Antibody variants against RimM

The target is the PRC barrel domain of ribosome maturation factor RimM from Nitrosomonas europaea.

Target sequence: EDGYYWTDLIGISVVNMQGEPLGTVAGLFETGANDVLRVRLSGSSKDELIPFVDQVIRQVDLESRQITVDWELGY

Starting antibody Fv: VH: EVQLVQSGAEVKKPGESLKISCKGSGYTPTLIEDGWVRQMPGKGLEWMGIINYYFGTIRYSPSFQGQVTISADKSITTAYLQWSSLKASDTAMYYCARLDEGNNFAYWGQGTLVTVSS VL: DIVMTQTPLSSPVTLGQPASISCRSSQSLLRGRGRTRLSWLQQRPGQPPRLLIYDASNRASGVPDRFSGSGAGTDFTLKISRVEAEDVGVYYCMQGLDKSRTFGGGTKVEIK

Computed backbone of the complex, before any changes:
Amino acid sequence: EDGYYWTDLIGISVVNMQGEPLGTVAGLFETGANDVLRVRLSGSSKDELIPFVDQVIRQVDLESRQITVDWELGY
Amino acid sequence: EVQLVQSGAEVKKPGESLKISCKGSGYTPTLIEDGWVRQMPGKGLEWMGIINYYFGTIRYSPSFQGQVTISADKSITTAYLQWSSLKASDTAMYYCARLDEGNNFAYWGQGTLVTVSS
Amino acid sequence: DIVMTQTPLSSPVTLGQPASISCRSSQSLLRGRGRTRLSWLQQRPGQPPRLLIYDASNRASGVPDRFSGSGAGTDFTLKISRVEAEDVGVYYCMQGLDKSRTFGGGTKVEIK
């Protein structure tokens, strides 16, 4: 056990550093350099790809079911 | 068809800086990732690290963290490997390699020979 | 780091005869329930490495069917059913399970 499993993250709310909702976790996948958080944007059929690295993923709170990211949309 | 073309061979002295390049052409997926591999004369392959062009994220092998700089310029689909101060022990062949969509290193550059001698 | 151990270090083979190369990892290379993250590379003399086998048993594009990979978990084998002159070179296994890839030490295949 290593903190949390990727299946635990599906459906969790994603907010930015200002507390603004971005969407919900639709998936995670690996790449060579980093894992990637796929976020279904609120009110959209589009997904945002967010690098799953400490610099960007600022907090993972499984009790409140919220992930806080340092990320700006449109990137 | 993806092709990786590396910069030419280098002959340098200890203490000099160096930046070598790996330019890709052909297929350009959203998440381009290029890695670097060292092969010292007569030795095996050593993983150095990898860069994701889209995010700018880098993962170094622990043995190379702080020893080299990996970077990329996605506008010209080129990855770089850089030393601020070369040592004789940096004499080696350096290969770049690119991940395919299955996360396999299917594409390799021709290699850049770096010779560092006094 | 995941340690990859190859045997033998050198495999002299009579032309037309089979060769077998072993690779052992310090931990299972099975990712989740699906992929076994083991690759085999070929490096002919004076050439860059070339992908031969991915996910333990799948041949890469353009690789002849005399090359086959097998194994699971921590023990893997690359076989060449009938060695040809062009197969001379060094063969490396590589794990792709964690982000810091590692190579086996290499096995030199040569014609005796």

All structures and outcomes here are computed predictions, and none has been measured.

Is L:R31D, in CDR-L1, favourable or unfavourable for binding? (H: and L: mark the heavy and light chains, target residues have no prefix, and each chain is numbered sequentially.)

Prediction: Neither; it looks neutral, and the starting design remains the baseline. The arginine packs against E30 and forms a salt bridge with it, whereas aspartate puts a like charge nearby. The contacts do not explain why this costs so little.

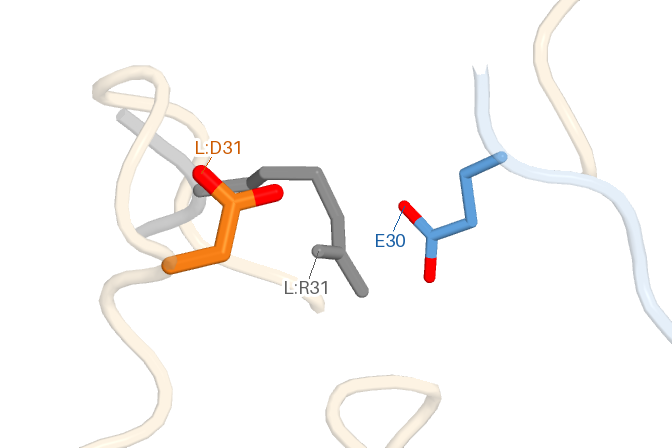
L:R31D beside E30, with the old side chain gray, the new one orange and the target blue. Here and below, any dashes link polar atoms that lie close in one sampled model; the discussion ignores those that don't recur across predictions.

Does the H:I50M variant retain less affinity than the baseline?

Prediction: Yes, it is expected to retain less. This CDR-H2 isoleucine rests against G32 and A33 in a target loop. With methionine the complex cannot be modelled reliably, perhaps because a longer side chain fits poorly so near the target backbone.

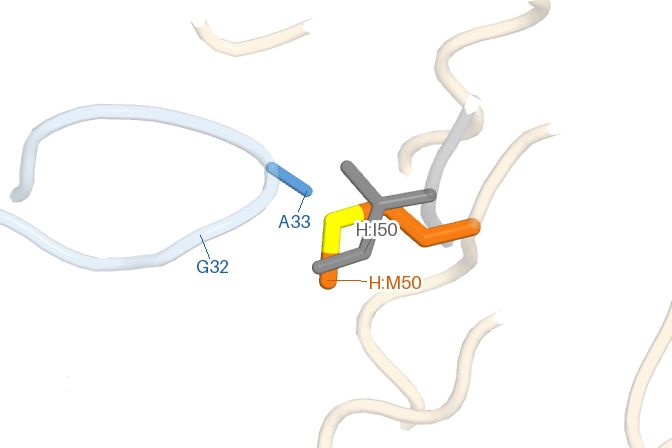
H:I50M with target residues G32 and A33.

I'm deciding whether to order the H:E33D variant. Does it bind better or worse than the baseline?

Prediction: Better; modelled binding improves, and this becomes the baseline. Both CDR-H1 side chains touch T31 and hydrogen-bond to the backbone of G32 and A33. Aspartate gives up a hydrogen bond to T31 but adds contact with G32, while L:R31 gains a salt bridge to D35. The shorter acid may let the loop sit closer.

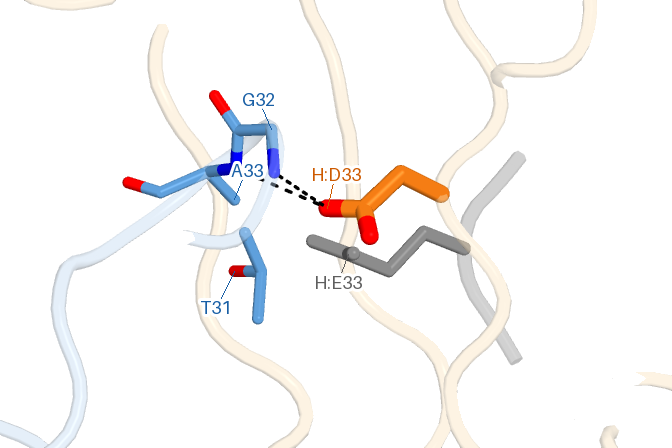
H:E33D with target residues T31, G32 and A33.

Is H:N103L, in CDR-H3, an upgrade?

Prediction: Yes, an upgrade, and it is carried forward. Asparagine touches E30 and hydrogen-bonds to it, while leucine lies against both E30 and T31. The broader packing seems to outweigh the lost bond.

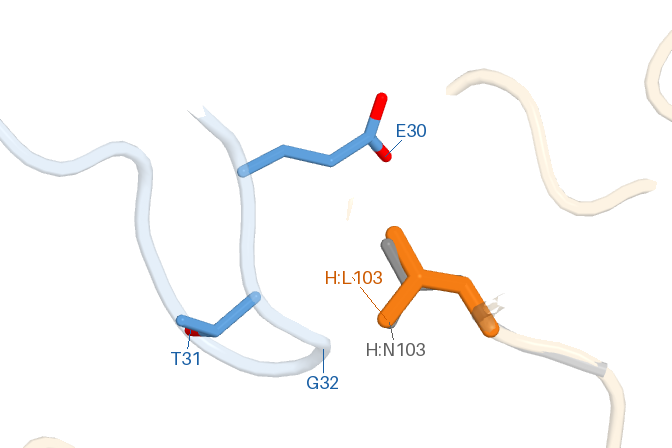
H:N103L with target residues E30, T31 and G32.

Is H:N52I, in CDR-H2, favourable or unfavourable for binding?

Prediction: Strongly unfavourable. Asparagine only grazes T31, A33 and N34, yet the isoleucine variant has no dependable bound structure. A side chain that branches right next to the backbone may be the wrong shape here.

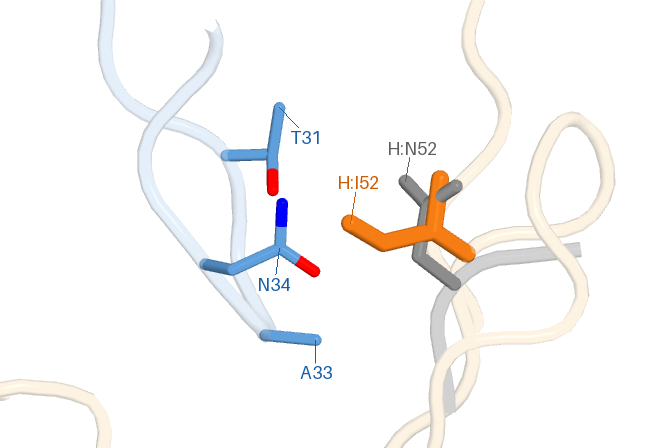
H:N52I with target residues T31, A33 and N34.

Does the L:R33H variant retain less affinity than the baseline?

Prediction: No, predicted affinity is about the same, and the baseline stands. Neither residue at this CDR-L1 position makes lasting contact with the target, which fits the neutral result.

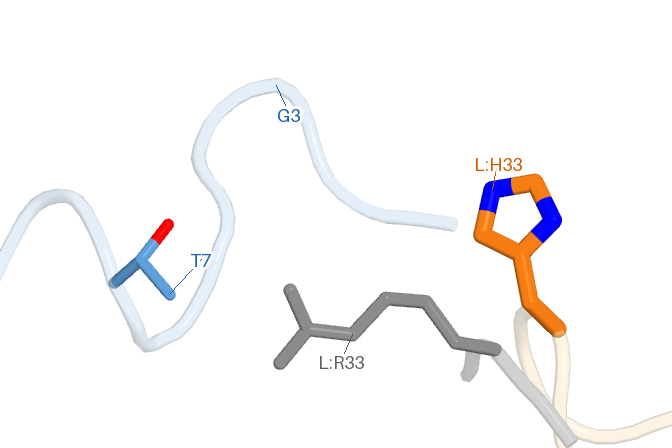
L:R33H with target residues G3 and T7.

Suppose I order H:L99D together with L:R33K. Does that variant bind better or worse?

Prediction: Worse; computed binding drops. H:99, in CDR-H3, only brushes G32 before and after, and L:33 still has no steady contact. H:N52 gains a hydrogen bond to T31, but L:R101 loses one to the G32 backbone. Putting a charge in place of leucine may disturb its neighbours, though neither mutation is tested alone.

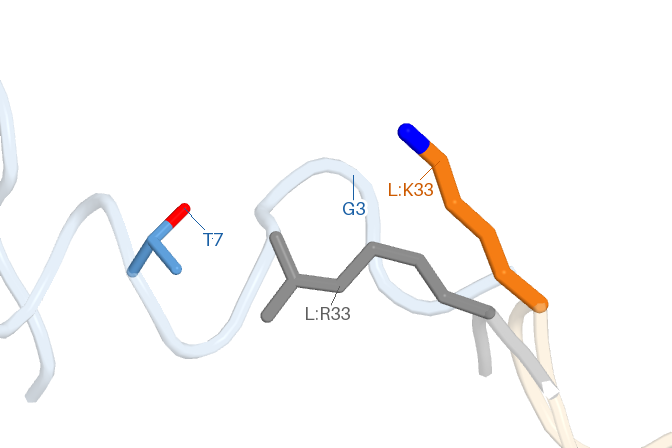
L:R33K with target residues G3 and T7.

Is L:R31Y combined with L:K99A an upgrade?

Prediction: No, a large downgrade, with no reliable placement on the target. In the baseline both residues form salt bridges with E30 and D35. L:K99, in CDR-L3, also hydrogen-bonds to the T31 backbone and lies against A33 and N34. The neutral L:R31D result casts suspicion on losing the lysine, but removing both positive charges together could be what matters.

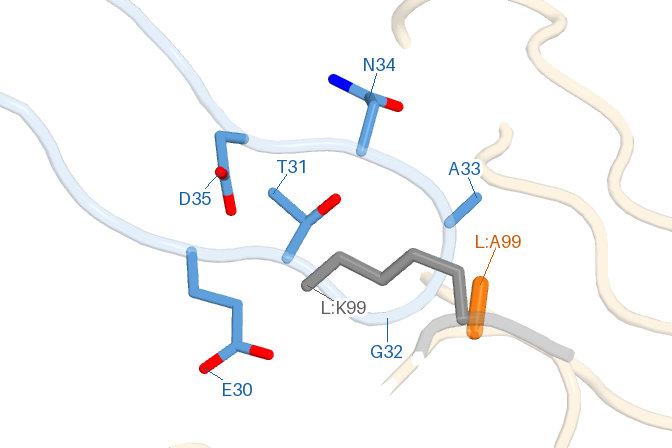
L:K99A with target residues E30 through D35.

Is H:N52L favourable or unfavourable for binding?

Prediction: Favourable, and it joins the baseline. Leucine turns a glancing contact with T31 into real packing. H:L31 now reaches V36, and H:Y54 reaches L49 and Y75, although L:R37 and L:K99 lose salt bridges to E30 and L:R101 loses its bond to G32. Leucine branches one carbon further out than isoleucine, so shape probably explains their opposite outcomes.

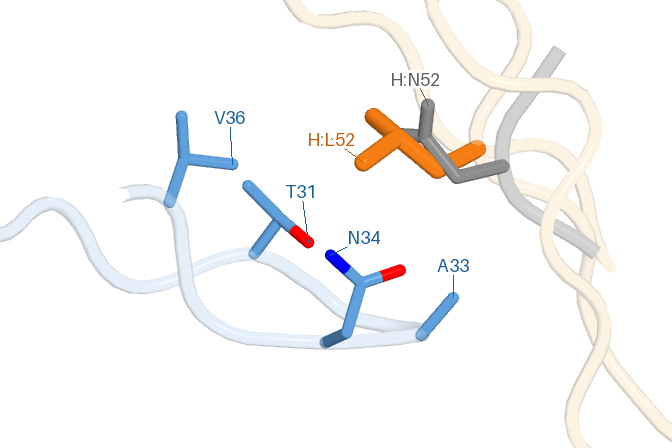
H:N52L with target residues T31, A33, N34 and V36.

Does the variant with H:I32Q and H:I58T retain less affinity than the baseline?

Prediction: No, it is expected to hold more, and both mutations are kept. These positions, in CDR-H1 and CDR-H2 respectively, make no steady target contact before or after, but L:K99 regains its salt bridge to E30. The benefit is presumably indirect and cannot be assigned to either mutation.

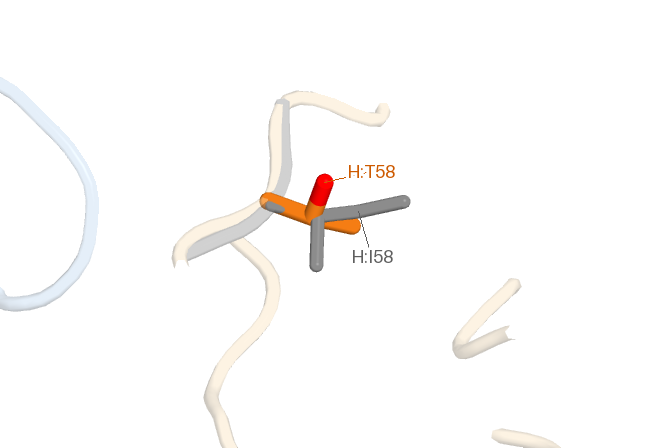
H:I58T, with no target residue close enough to be drawn.

If I order H:L31F combined with H:R59F, does that variant bind better or worse than the baseline?

Prediction: Far worse; modelled binding falls steeply, and the bound arrangement becomes uncertain. H:L31, in CDR-H1, nestles against F29, T31 and V36, while H:R59, in CDR-H2, hydrogen-bonds to the A33 backbone. Phenylalanine may crowd the first site and cannot supply that bond at the second, so either could be responsible.

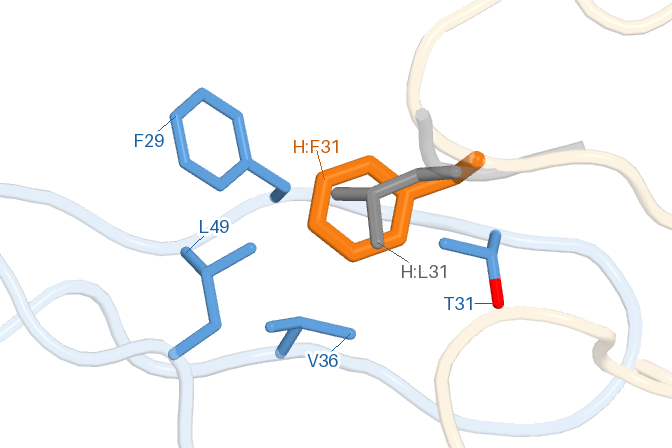
H:L31F laid onto the earlier design's pose, with target residues F29, T31, V36 and L49.

Is H:L52N an upgrade?

Prediction: No, a downgrade, so leucine stays. Asparagine again only skims T31, A33 and N34. H:L31 loses T31 and V36, and H:Y54 loses Y75, while L:R31 gains a salt bridge to D35 and L:K99 touches A33. This supports the idea that leucine, seated against T31, helps its neighbours pack.

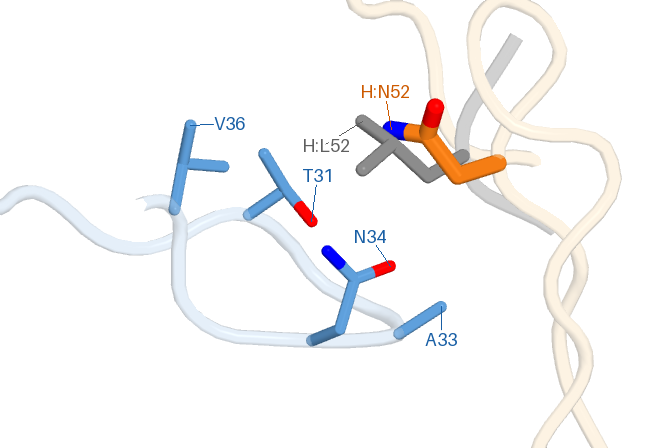
H:L52N with target residues T31, A33, N34 and V36.

Is H:L103S favourable or unfavourable for binding?

Prediction: Unfavourable. Leucine covers E30 and T31, whereas serine keeps no steady contact, and L:K99 loses its salt bridge to E30. Serine is probably too small to reach.

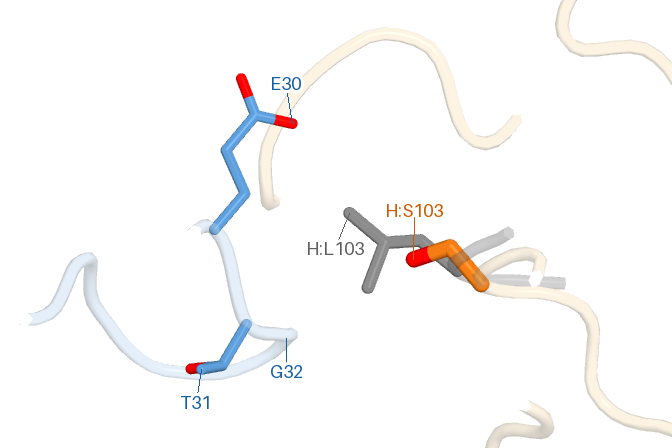
H:L103S with target residues E30, T31 and G32.

Does the H:L31W variant retain less affinity than the baseline?

Prediction: Yes, it is expected to retain far less. Tryptophan keeps T31 and V36 but trades F29 for L49. Y75 loses both its packing with H:Y54 and its hydrogen bond to the H:F55 backbone, suggesting that the large ring displaces nearby contacts.

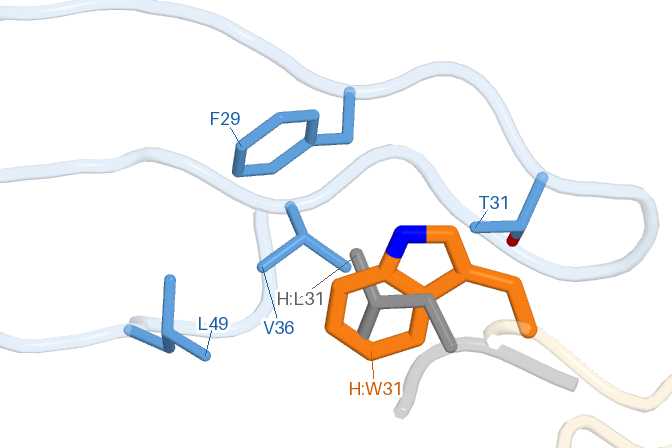
H:L31W with target residues F29, T31, V36 and L49.

I'm considering ordering H:F55A. Does it bind better or worse than the baseline?

Prediction: Far worse; computed binding drops sharply, and no trustworthy complex emerges. This CDR-H2 phenylalanine contacts the target's V36, L49, I50, P51, W71 and Y75. A methyl group would leave most of that hydrophobic patch uncovered.

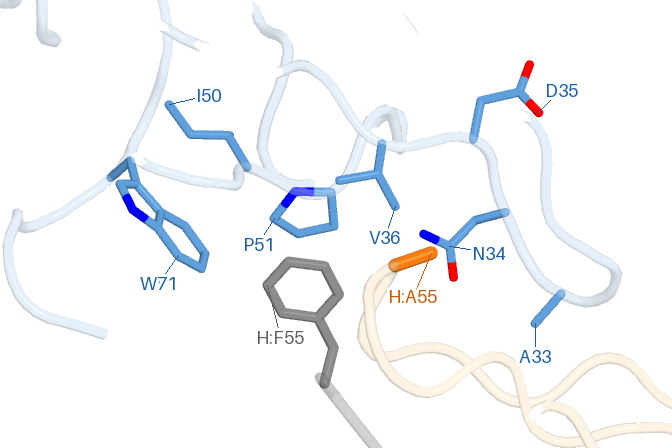
H:F55A laid onto the earlier design's pose, with target residues including V36, I50, P51 and W71.

Is H:I50E an upgrade?

Prediction: No, a downgrade. Glutamate keeps contact with G32 but loses A33, which H:R59 now packs against. Together with the methionine result, this suggests a preference for a compact nonpolar side chain.

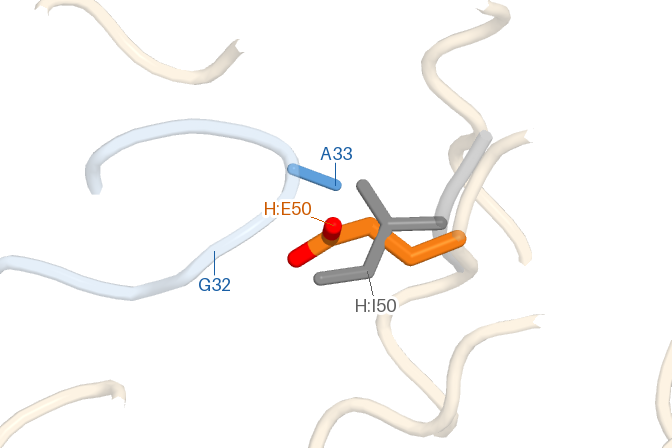
H:I50E with target residues G32 and A33.

Is H:T57N, in CDR-H2, favourable or unfavourable for binding?

Prediction: Unfavourable. Asparagine preserves the hydrogen bond to N34 and adds packing there, but H:Y54 and H:F55 lose their contacts with Y75. That loss appears to outweigh the local gain.

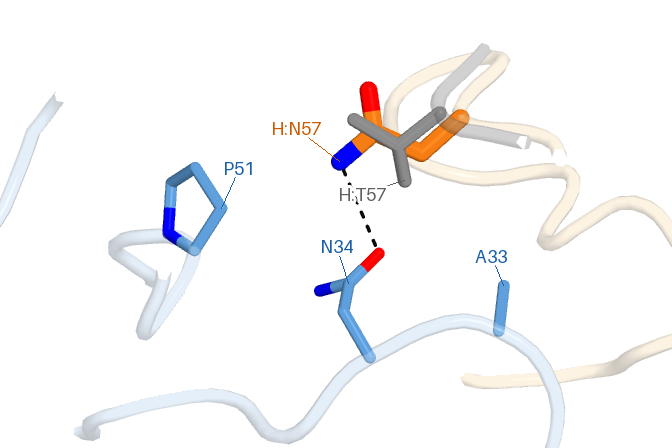
H:T57N with target residues A33, N34 and P51.

The best design carries H:I32Q, H:E33D, H:N52L, H:I58T and H:N103L, with an unchanged light chain. It is predicted to bind far better than the start, and its interface is modelled with confidence.

Final sequence: VH: EVQLVQSGAEVKKPGESLKISCKGSGYTPTLQDDGWVRQMPGKGLEWMGIILYYFGTTRYSPSFQGQVTISADKSITTAYLQWSSLKASDTAMYYCARLDEGLNFAYWGQGTLVTVSS VL: DIVMTQTPLSSPVTLGQPASISCRSSQSLLRGRGRTRLSWLQQRPGQPPRLLIYDASNRASGVPDRFSGSGAGTDFTLKISRVEAEDVGVYYCMQGLDKSRTFGGGTKVEIK

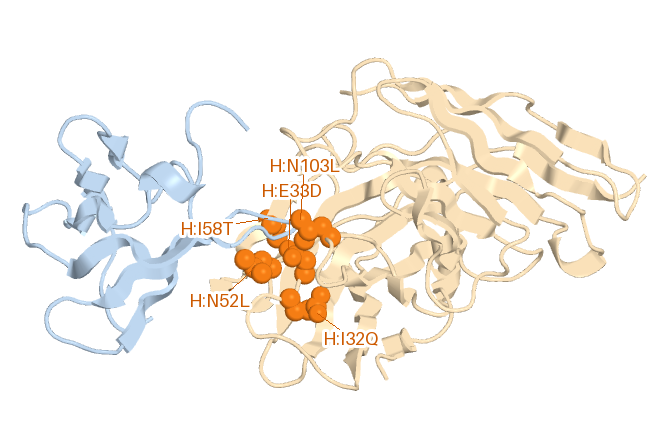
The final complex, with the target pale blue, the binder pale orange and side chains that differ from the start as orange spheres.

The predictions favour a binder that grips the E30 to D35 loop and covers the adjoining hydrophobic patch. On the loop, they favour a short acid at H:33 for backbone hydrogen bonds, isoleucine at H:50, leucines at H:52 and H:103, and threonine at H:57 facing N34. H:R59 bonds to the A33 backbone and L:K99 pairs with E30 and D35; both look worth keeping, though neither is tested alone. On the patch, they favour the aromatic H:F55, accompanied by H:Y54 and a medium-sized leucine at H:31.

They disfavour bulky rings at H:31, isoleucine or asparagine at H:52, methionine or glutamate at H:50, asparagine at H:57, small side chains at H:55 or H:103, and removing the positive charges at L:31 and L:99 together.